# Variants of a minibinder against acylphosphatase

The target was acylphosphatase from *Leptospirillum ferrooxidans*.

Target sequence: MMSETPSGRPHFPTTAVTESIIVSGHVHGVGYRAFVLSHALRLGLWGKVRNQEDKTVLVVVSGLPDAIDQLVLELQKGPFGSRVDCVLRTSLGVAGEQSGPFVIDRDL

Starting binder sequence: QDELRELIRTFEERGGTPVIEIDEDGNFSLNGKKLNEMTFDEAFYVFQEALKNGIKLSSEKIQEFQKVFDEREDEF

Here is the predicted structure of the unmutated complex.
Amino acid sequence: MMSETPSGRPHFPTTAVTESIIVSGHVHGVGYRAFVLSHALRLGLWGKVRNQEDKTVLVVVSGLPDAIDQLVLELQKGPFGSRVDCVLRTSLGVAGEQSGPFVIDRDL
Amino acid sequence: QDELRELIRTFEERGGTPVIEIDEDGNFSLNGKKLNEMTFDEAFYVFQEALKNGIKLSSEKIQEFQKVFDEREDEF
């Protein structure tokens, strides 16, 4: 049997997901947000990055799971002058529609 | 306390950065190691990092951590 209905055996589209990622360490004042923006754009990810009052960096990122995994590898390294102590990633499920490019979130 | 500092120093000396992951079901892993595969010190580190970062743990998840702590502590 060569034809299948969509209900019988679904095709597995690549589905974008959203993660909340918190980066701890010496990550303020070292260009970390620009570093995150550069890699997120290169990887086709959308979302935002901001500094937190507790001196962590928050990344809310959406895109293909493999691309987010690649971003995390870069987050673990960080830019020159940083020290990354921990990356905490939390899955938030299927991403909504992309509403714009990845940005640095200045006004929160 | 000294055990936690030793664990952190081990990560730093190896040049690796701990990655803590919380999936959609609230299950924890540390660098791919599931909770039931963690040592006492690893589980304690993950628990502390989750609380420090405002992660809300259900009573079920708290009991899962407590089980690891109780089982490991009885070995001493």
């Amino acid at each position: 049997m060569m034809s299948e209905t969509p209900s019988g055996r679904p095709h597995f589209p690549t589905t974008a997901v959203t993660e909340s990622i918190i980066v701890s360490g010496h990550v303020h004042g070292v260009g970390y947000r620009a570093f995150v923006l550069s890699h997120a754009l290169r990887l086709g990810l959308w979302g935002k990055v901001r500094n937190q009052e507790d001196k962590t960096v928050l990344v809310v990122v959406s895109g293909l799971p493999d691309a987010i995994d690649q971003l995390v590898l870069e987050l673990q390294k960080g830019p020159f002058g940083s020290r990354v102590d921990c990356v905490l990633r939390t899955s938030l499920g299927v991403a909504g529609e992309q509403s714009g490019p990845f940005v640095i979130d200045r006004d929160l | 306390q000294d055990e936690l500092r030793e664990l952190i120093r081990t990560f730093e000396e190896r040049g690796g950065t701990p990655v803590i992951e919380i999936d959609e079901d609230g299950n924890f892993s540390l660098n791919g190691k599931k909770l039931n595969e963690m040592t006492f010190d690893e589980a304690f580190y993950v628990f502390q990092e989750a609380l420090k970062n405002g992660i809300k743990l259900s009573s079920e998840k708290i009991q899962e951590f407590q089980k690891v702590f109780d089982e490991r502590e009885d070995e001493f």

All structures and binding effects described here were predicted by computation, not measured.

## The binder's first strand and the preceding loop

Variant 1, I22V/N53H, left the modelled interaction essentially unchanged. Binder Ile22 lay in a strand paired with the target's, hydrogen-bonding through its backbone to target Arg89 and Ser91. The shorter valine kept those bonds and the packing against target Thr90, but no longer reached target Leu88. In the binder's second helix, His53 covered target Ile22 and Leu88 as asparagine had. The starting design remained the current lead.

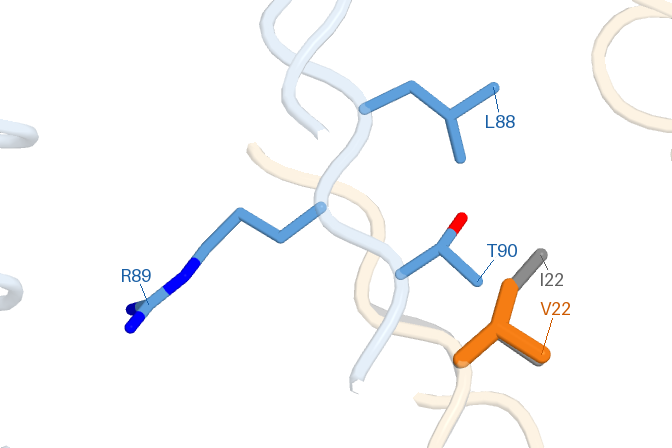
I22V beside target Leu88, Arg89 and Thr90, with the old side chain in gray, the new one in orange and target residues in blue. Here and below, any dashes link polar atoms that lie close in one sampled model; the text goes by what most predictions agree on, which may be fewer bonds.

Variant 2, T17L/P18S/N53H, weakened the modelled interaction. Binder Thr17, in the loop before the strand, had hydrogen-bonded to target Gln76 and Val84 and packed on both and on Cys86. Leucine, which has no hydroxyl, retained only the packing on Gln76. Binder Ser18 added a backbone bond to target Asp85, but binder His53 lost target Leu88, and binder Val19 lost target Val72 and Arg89. The interface appeared to loosen in several places, and the variant was dropped.

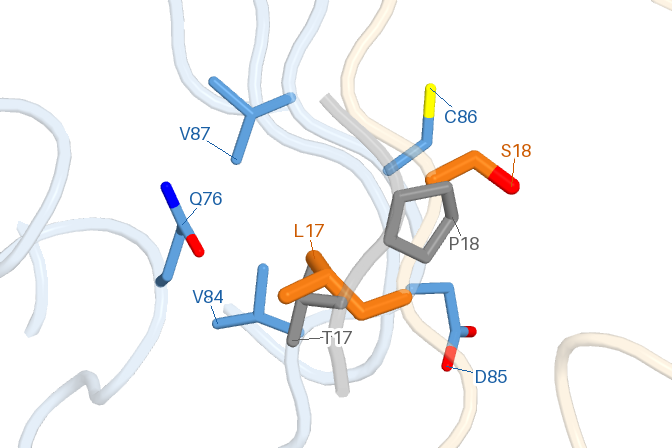
T17L and P18S with target Gln76 and Val84 through Val87.

With I20Y/I22Q, variant 3, the modelled interaction became much weaker, and no reliable binding pose emerged. In the current lead, these two binder isoleucines flanked target Leu88, with Ile20 also touching target Cys86. A bulky tyrosine and a polar glutamine were probably poor partners for this nonpolar patch, although their effects could not be separated.

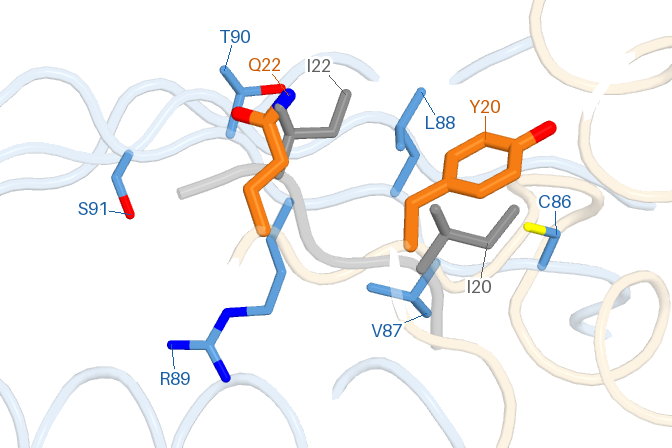
I20Y and I22Q, laid onto the earlier design's pose, along target Cys86 through Ser91.

Variant 4, T17L/I22V/K34P, gave a weaker modelled interaction. Binder Leu17 packed on target Gln76 and Val84 without threonine's hydrogen bonds, and binder Val22 again fell short of target Leu88. Binder position 34, in a loop, made no lasting target contact as either lysine or proline. Since I22V had been tolerated in variant 1, T17L was a likelier cause, though an effect of the proline on the fold could not be excluded.

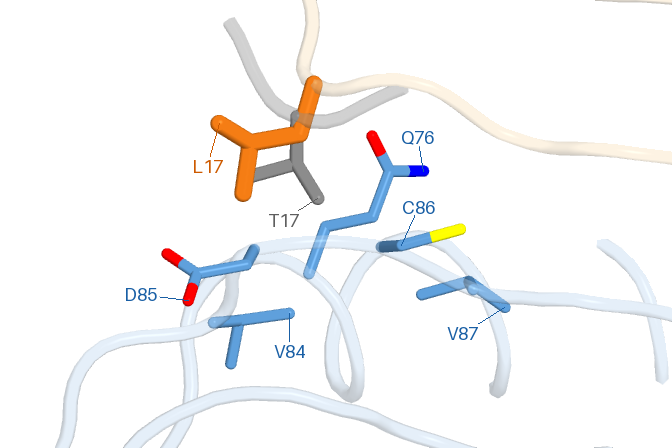
T17L near target Gln76, Val84 and Cys86.

The modelled interaction also weakened in variant 5, T17L/E21D. Here binder Leu17 packed broadly, against target Gln76, Val84, Asp85 and Cys86, but again made no hydrogen bonds. On the binder strand, Glu21 had rested against target Arg89, whereas the shorter aspartate only grazed Arg89 and Ser91. The added nonpolar contact in the loop was apparently not enough to offset these changes.

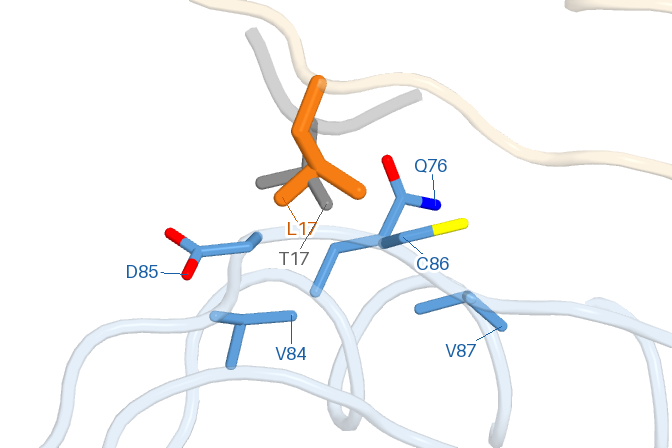
T17L with target Gln76, Val84, Asp85 and Cys86.

Variant 6, I20L/E21A/I22V, made the modelled interaction weaker. The backbone bonds between the strands survived, but the side chains covered less of the target. Binder Leu20 kept target Leu88 and lost Cys86, binder Ala21 scarcely reached target Arg89, and binder Val22 packed on neither Leu88 nor Thr90 of the target. This suggested that backbone pairing needed support from well-fitted side chains.

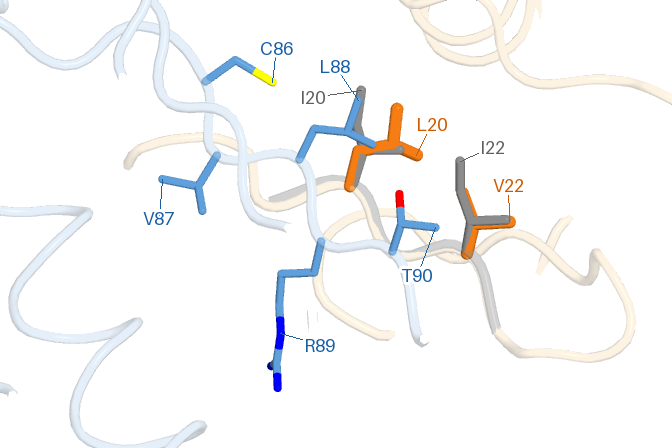
I20L and I22V opposite target Cys86, Leu88 and Thr90.

In variant 7, I20M/I22K, the modelled interaction weakened sharply, and the binder could not be placed with confidence. Both mutations removed β-branched residues, which favor strand geometry, and introduced long, flexible ones. Lysine would also have brought a charge next to target Leu88. Either feature could have disrupted the pairing.

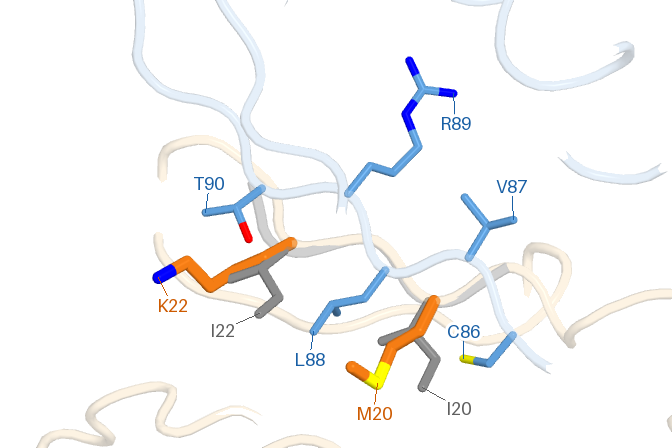
I20M and I22K, superposed on the earlier design's pose, facing target Cys86 through Thr90.

Variant 8, T17L/V19W/I22M, likewise produced a much weaker modelled interaction with no dependable pose. Binder Val19 had fitted against target Arg89 and the helix bearing target Val72 and Gln76, a space that may have been too small for tryptophan. The accompanying mutations removed the binder's Thr17 hydroxyl and the β-branch at position 22, so crowding was only one possible cause. The starting design was still the current lead.

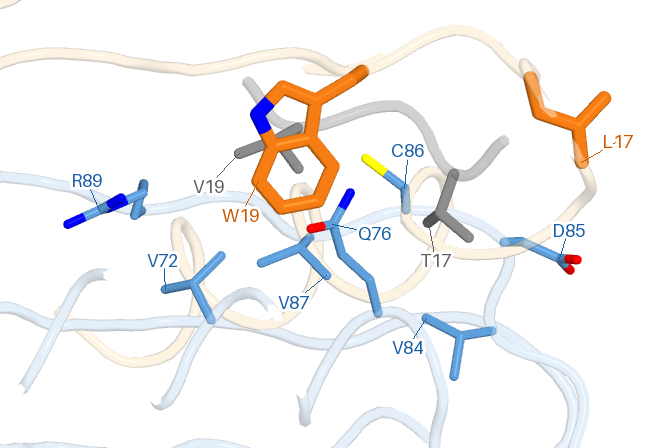
T17L and V19W, placed on the earlier design's pose, near target Val72, Gln76, Val84 and Arg89.

## The second helix and the adjacent strand

Variant 9, E49Y/N53K, greatly weakened the modelled interaction and yielded no trustworthy pose. Both positions lay on the binder's second helix, where Glu49 had only brushed target Cys86 and Leu88, and Asn53 had packed on target Ile22 and Leu88. A large ring and a long, charged side chain may have fitted poorly over this largely hydrophobic face of the target's sheet.

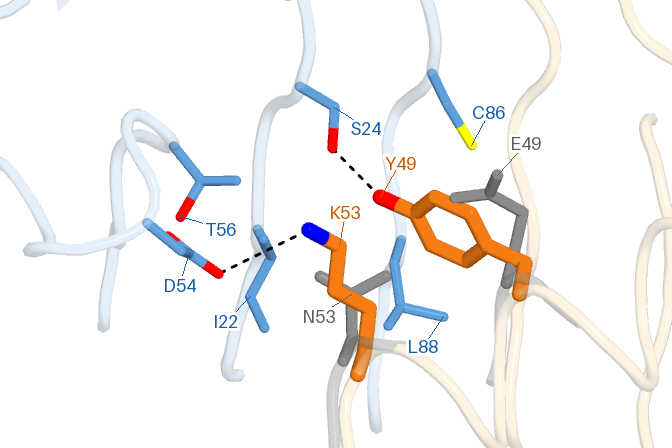
N53K and E49Y over target Ile22, Asp54, Cys86 and Leu88.

For variant 10, P18F/I22P/D23Q, the modelled interaction was far weaker, again without a well-defined pose. Proline has no backbone NH, so at binder position 22 it could not have reproduced isoleucine's full pairing with target Arg89 and Ser91. That was a plausible cause, but phenylalanine also added bulk where binder Pro18 had met target Asp85 and Cys86. Binder Asp23 had made only marginal contact, with target Ser91.

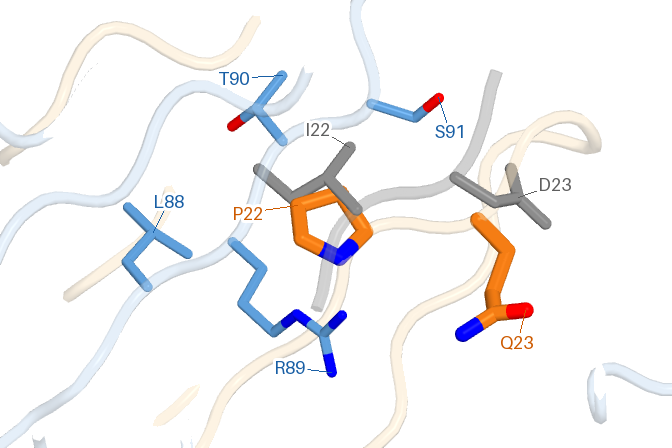
I22P and D23Q alongside target Leu88 through Ser91.

Variant 11, E12I/E49M, strengthened the modelled interaction and became the current lead. Binder Met49 packed on target Cys86, which glutamate had hardly reached, and binder Val19 gained contact with target Val87. A flexible, uncharged side chain plausibly suited the cysteine better than a carboxylate did. Position 12, in the binder's first helix, made no sustained target contact before or after, although it may have contributed indirectly. The gain came despite the loss of binder Thr17's hydrogen bonds to the side chain of target Gln76 and the backbone of target Val84, and of binder Pro18's packing on target Asp85. Those contacts therefore appeared dispensable.

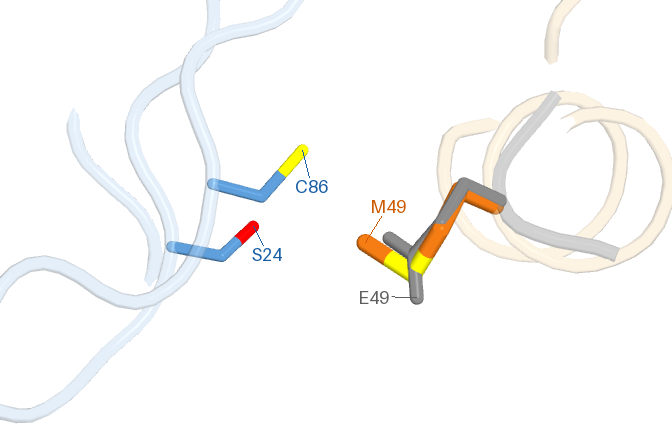
E49M with target Ser24 and Cys86.

Against this new lead, variant 12, P18V/I20F/E21D, showed a much weaker modelled interaction, and its pose was uncertain. Phenylalanine put a rigid ring where binder Ile20 had nestled against target Cys86 and Leu88. Valine removed proline's constraint on the binder loop, beside a backbone bond to target Val87, and aspartate shortened the side chain facing target Arg89. No single mutation could be held responsible.

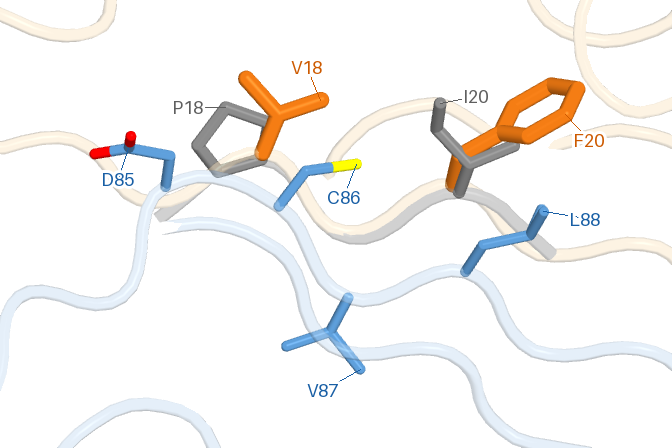
I20F and P18V next to target Asp85 through Leu88.

Variant 13, E21D/D23P/N53F, weakened the modelled interaction substantially. Binder Asp21 still packed on target Arg89, and binder Phe53 added target Thr56 to the Ile22 and Leu88 contacts made by asparagine. Binder Thr17 even recovered hydrogen bonding with target Gln76. Binder Pro23 skimmed target Ser91 as aspartate had, while the neighboring binder Glu24 lost its packing on target Gly93. The contacts explained little of so large a decline, though proline may have strained the end of the strand.

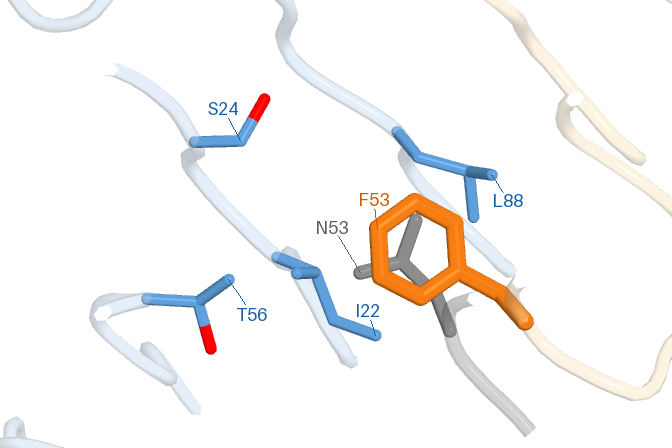
N53F above target Ile22, Ser24, Thr56 and Leu88.

A large weakening of the modelled interaction also followed I20F/E21N/Y45F in variant 14. Binder Phe20 preserved the backbone bonds to target Val87 and Arg89 and the packing on Leu88, but lost Cys86. Binder Asn21 stayed against target Arg89, now without a complementary charge. In the second helix, binder Tyr45 had lightly touched target Asp85 and Cys86, whereas phenylalanine made no persistent contact. Every replacement of binder Ile20 had now accompanied a weaker prediction, suggesting that its shape mattered. Variant 11 remained the current lead.

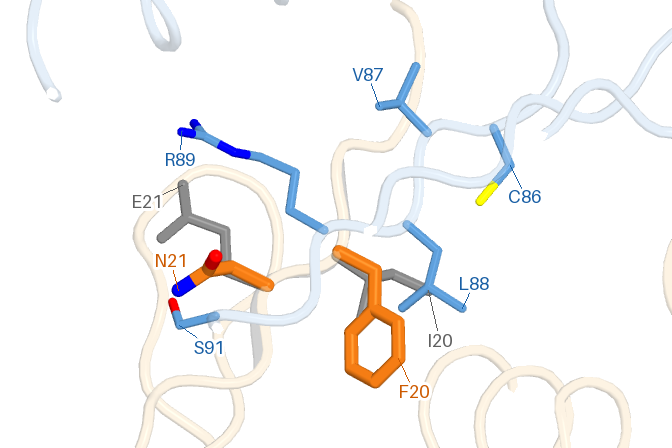
I20F and E21N with target Cys86, Leu88 and Arg89.

## The loop after the strand and the helix face

Variant 15, E24A/M49L, left the modelled interaction much weaker. Binder Glu24, just past the strand, had packed on target Gly93 and hydrogen-bonded to its backbone. Alanine did neither and merely grazed target Ser91. Binder Leu49 kept methionine's contact with target Cys86, but binder Ile20 lost its own contact with that residue. Both the missing anchor at Gly93 and altered packing around Cys86 may have contributed.

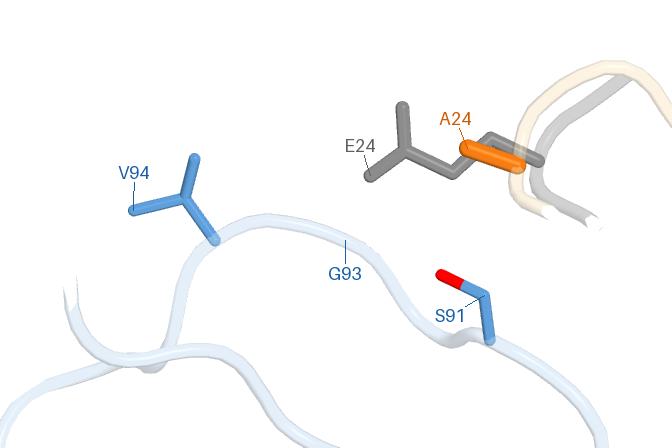
E24A near target Ser91, Gly93 and Val94.

With E21D/Y45F/N53H, variant 16, the modelled interaction grew stronger, and all three mutations were carried into the current lead. Binder Asp21 maintained the packing on target Arg89, and binder His53 that on target Ile22 and Leu88. The clearest change was that binder Phe45 packed on target Cys86, which tyrosine had only skirted. Removing the hydroxyl may have let the ring settle there alongside binder Ile20 and Met49, an arrangement unavailable with Phe20 in variant 14. Each mutation had appeared earlier in a neutral or weaker variant, so the benefit could be assigned only to the combination.

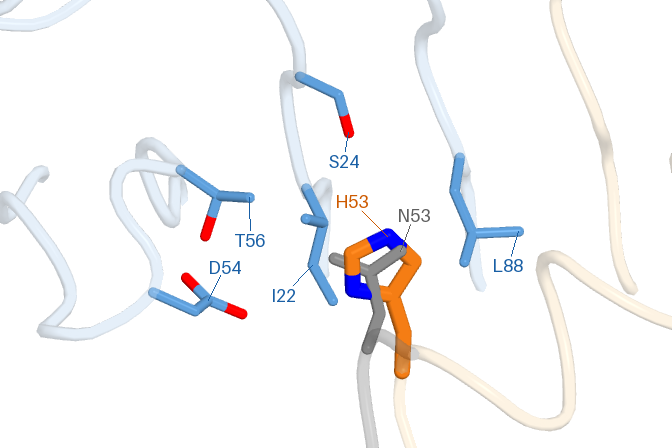
N53H with target Ile22, Thr56 and Leu88.

Variant 17, I22V/F47L, made no appreciable difference to the modelled interaction and was not adopted. As in variant 1, binder Val22 kept its backbone bonds and its packing on target Thr90 while giving up target Leu88. Binder position 47, in the second helix, had no consistent target contact with either side chain. A smaller β-branched residue thus seemed sufficient at position 22, perhaps because binder Ile20 and His53 still covered Leu88.

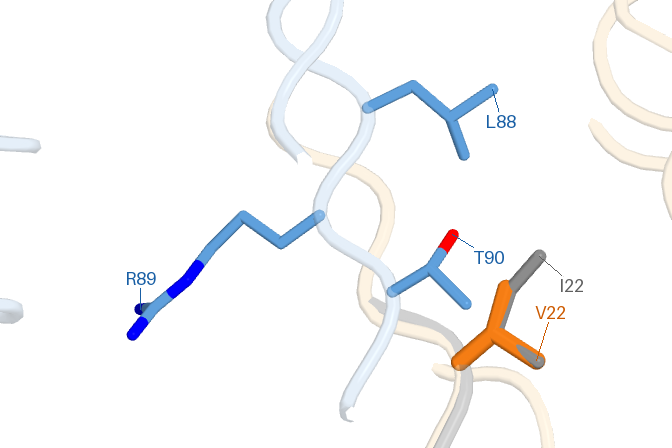
I22V beside target Leu88, Arg89 and Thr90.

In variant 18, D21N/D23E/G32V, the modelled interaction became far weaker, and no pose was predicted reliably. Asparagine removed the negative charge from binder position 21, opposite target Arg89, and glutamate lengthened a binder side chain that had only glanced off target Ser91. Binder Gly32 lay in a loop with no stable target contact. Glycine can adopt backbone angles that valine cannot, so damage to the binder's own fold was another possible explanation.

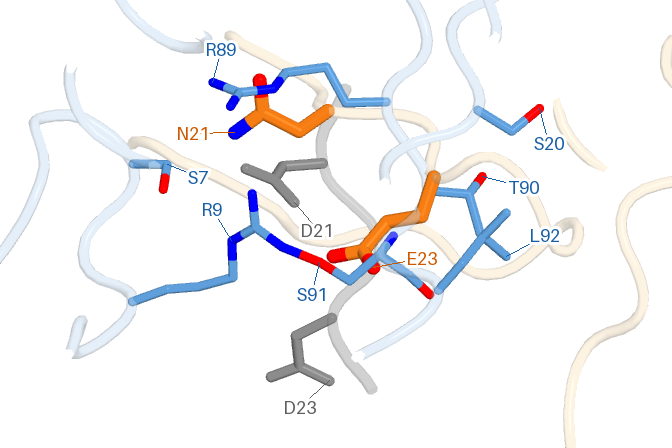
D21N and D23E, overlaid on the earlier design's pose, near target Arg9, Arg89 and Ser91.

Variant 19, E24D/M49I/H53K, weakened the modelled interaction markedly. Binder Asp24 kept the hydrogen bond to the backbone of target Gly93 and added one to target Ser91, but no longer packed on Gly93. Binder Lys53 formed a salt bridge with target Asp54 and stayed on target Leu88, while losing target Ile22. Binder Ile49 and Phe45 both lacked the earlier packing on target Cys86. The new polar bonds apparently did not compensate for the lost nonpolar contacts.

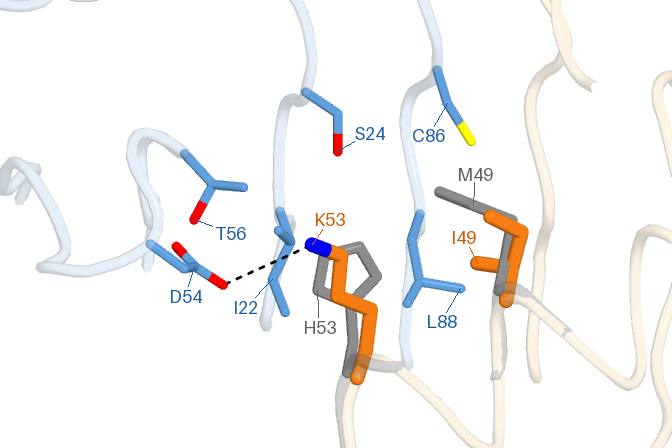
H53K and M49I with target Ile22, Asp54, Cys86 and Leu88.

## What the target wants from a binder

The best design overall was variant 16, which differed from the start by E12I/E21D/Y45F/E49M/N53H. Its modelled interaction was much stronger than that of the starting design, and its interface was predicted with confidence.

Final binder sequence: QDELRELIRTFIERGGTPVIDIDEDGNFSLNGKKLNEMTFDEAFFVFQMALKHGIKLSSEKIQEFQKVFDEREDEF

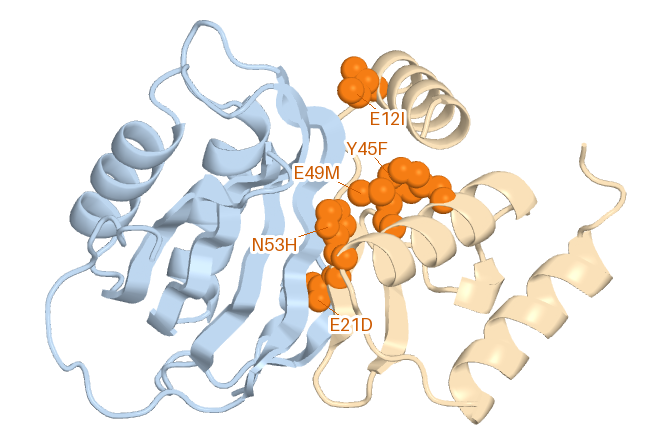
The final complex, with the target in pale blue, the binder in pale orange and the side chains that differ from the start as orange spheres.

The predictions favored a binder that extended the target's sheet, with the backbones of binder Pro18, Ile20 and Ile22 bonded to target Val87, Arg89 and Ser91. Along this strand they favored β-branched hydrophobic side chains: valine at 19, isoleucine at 20, and isoleucine or valine at 22. An acidic residue at binder position 21 faced target Arg89 in every lead. At either end, binder Thr17 rested on target Gln76 and Val84, and binder Glu24 reached target Gly93. Binder Ile8, in the first helix, added packing on target Asp85.

On the second helix, the predictions favored uncharged side chains over the target's hydrophobic patch, with binder Phe45 and Met49 on target Cys86, and histidine or asparagine at binder position 53 on target Ile22 and Leu88.

Because mutations were always combined, the evidence against any one was indirect. With that caveat, the predictions favored avoiding leucine at binder position 17, aromatic residues at 18 to 20, any replacement of Ile20 or Glu24, and proline within the strand. They also disfavored long or polar residues at 22, lysine at 53, and new polar bonds gained at the expense of packing around target Cys86.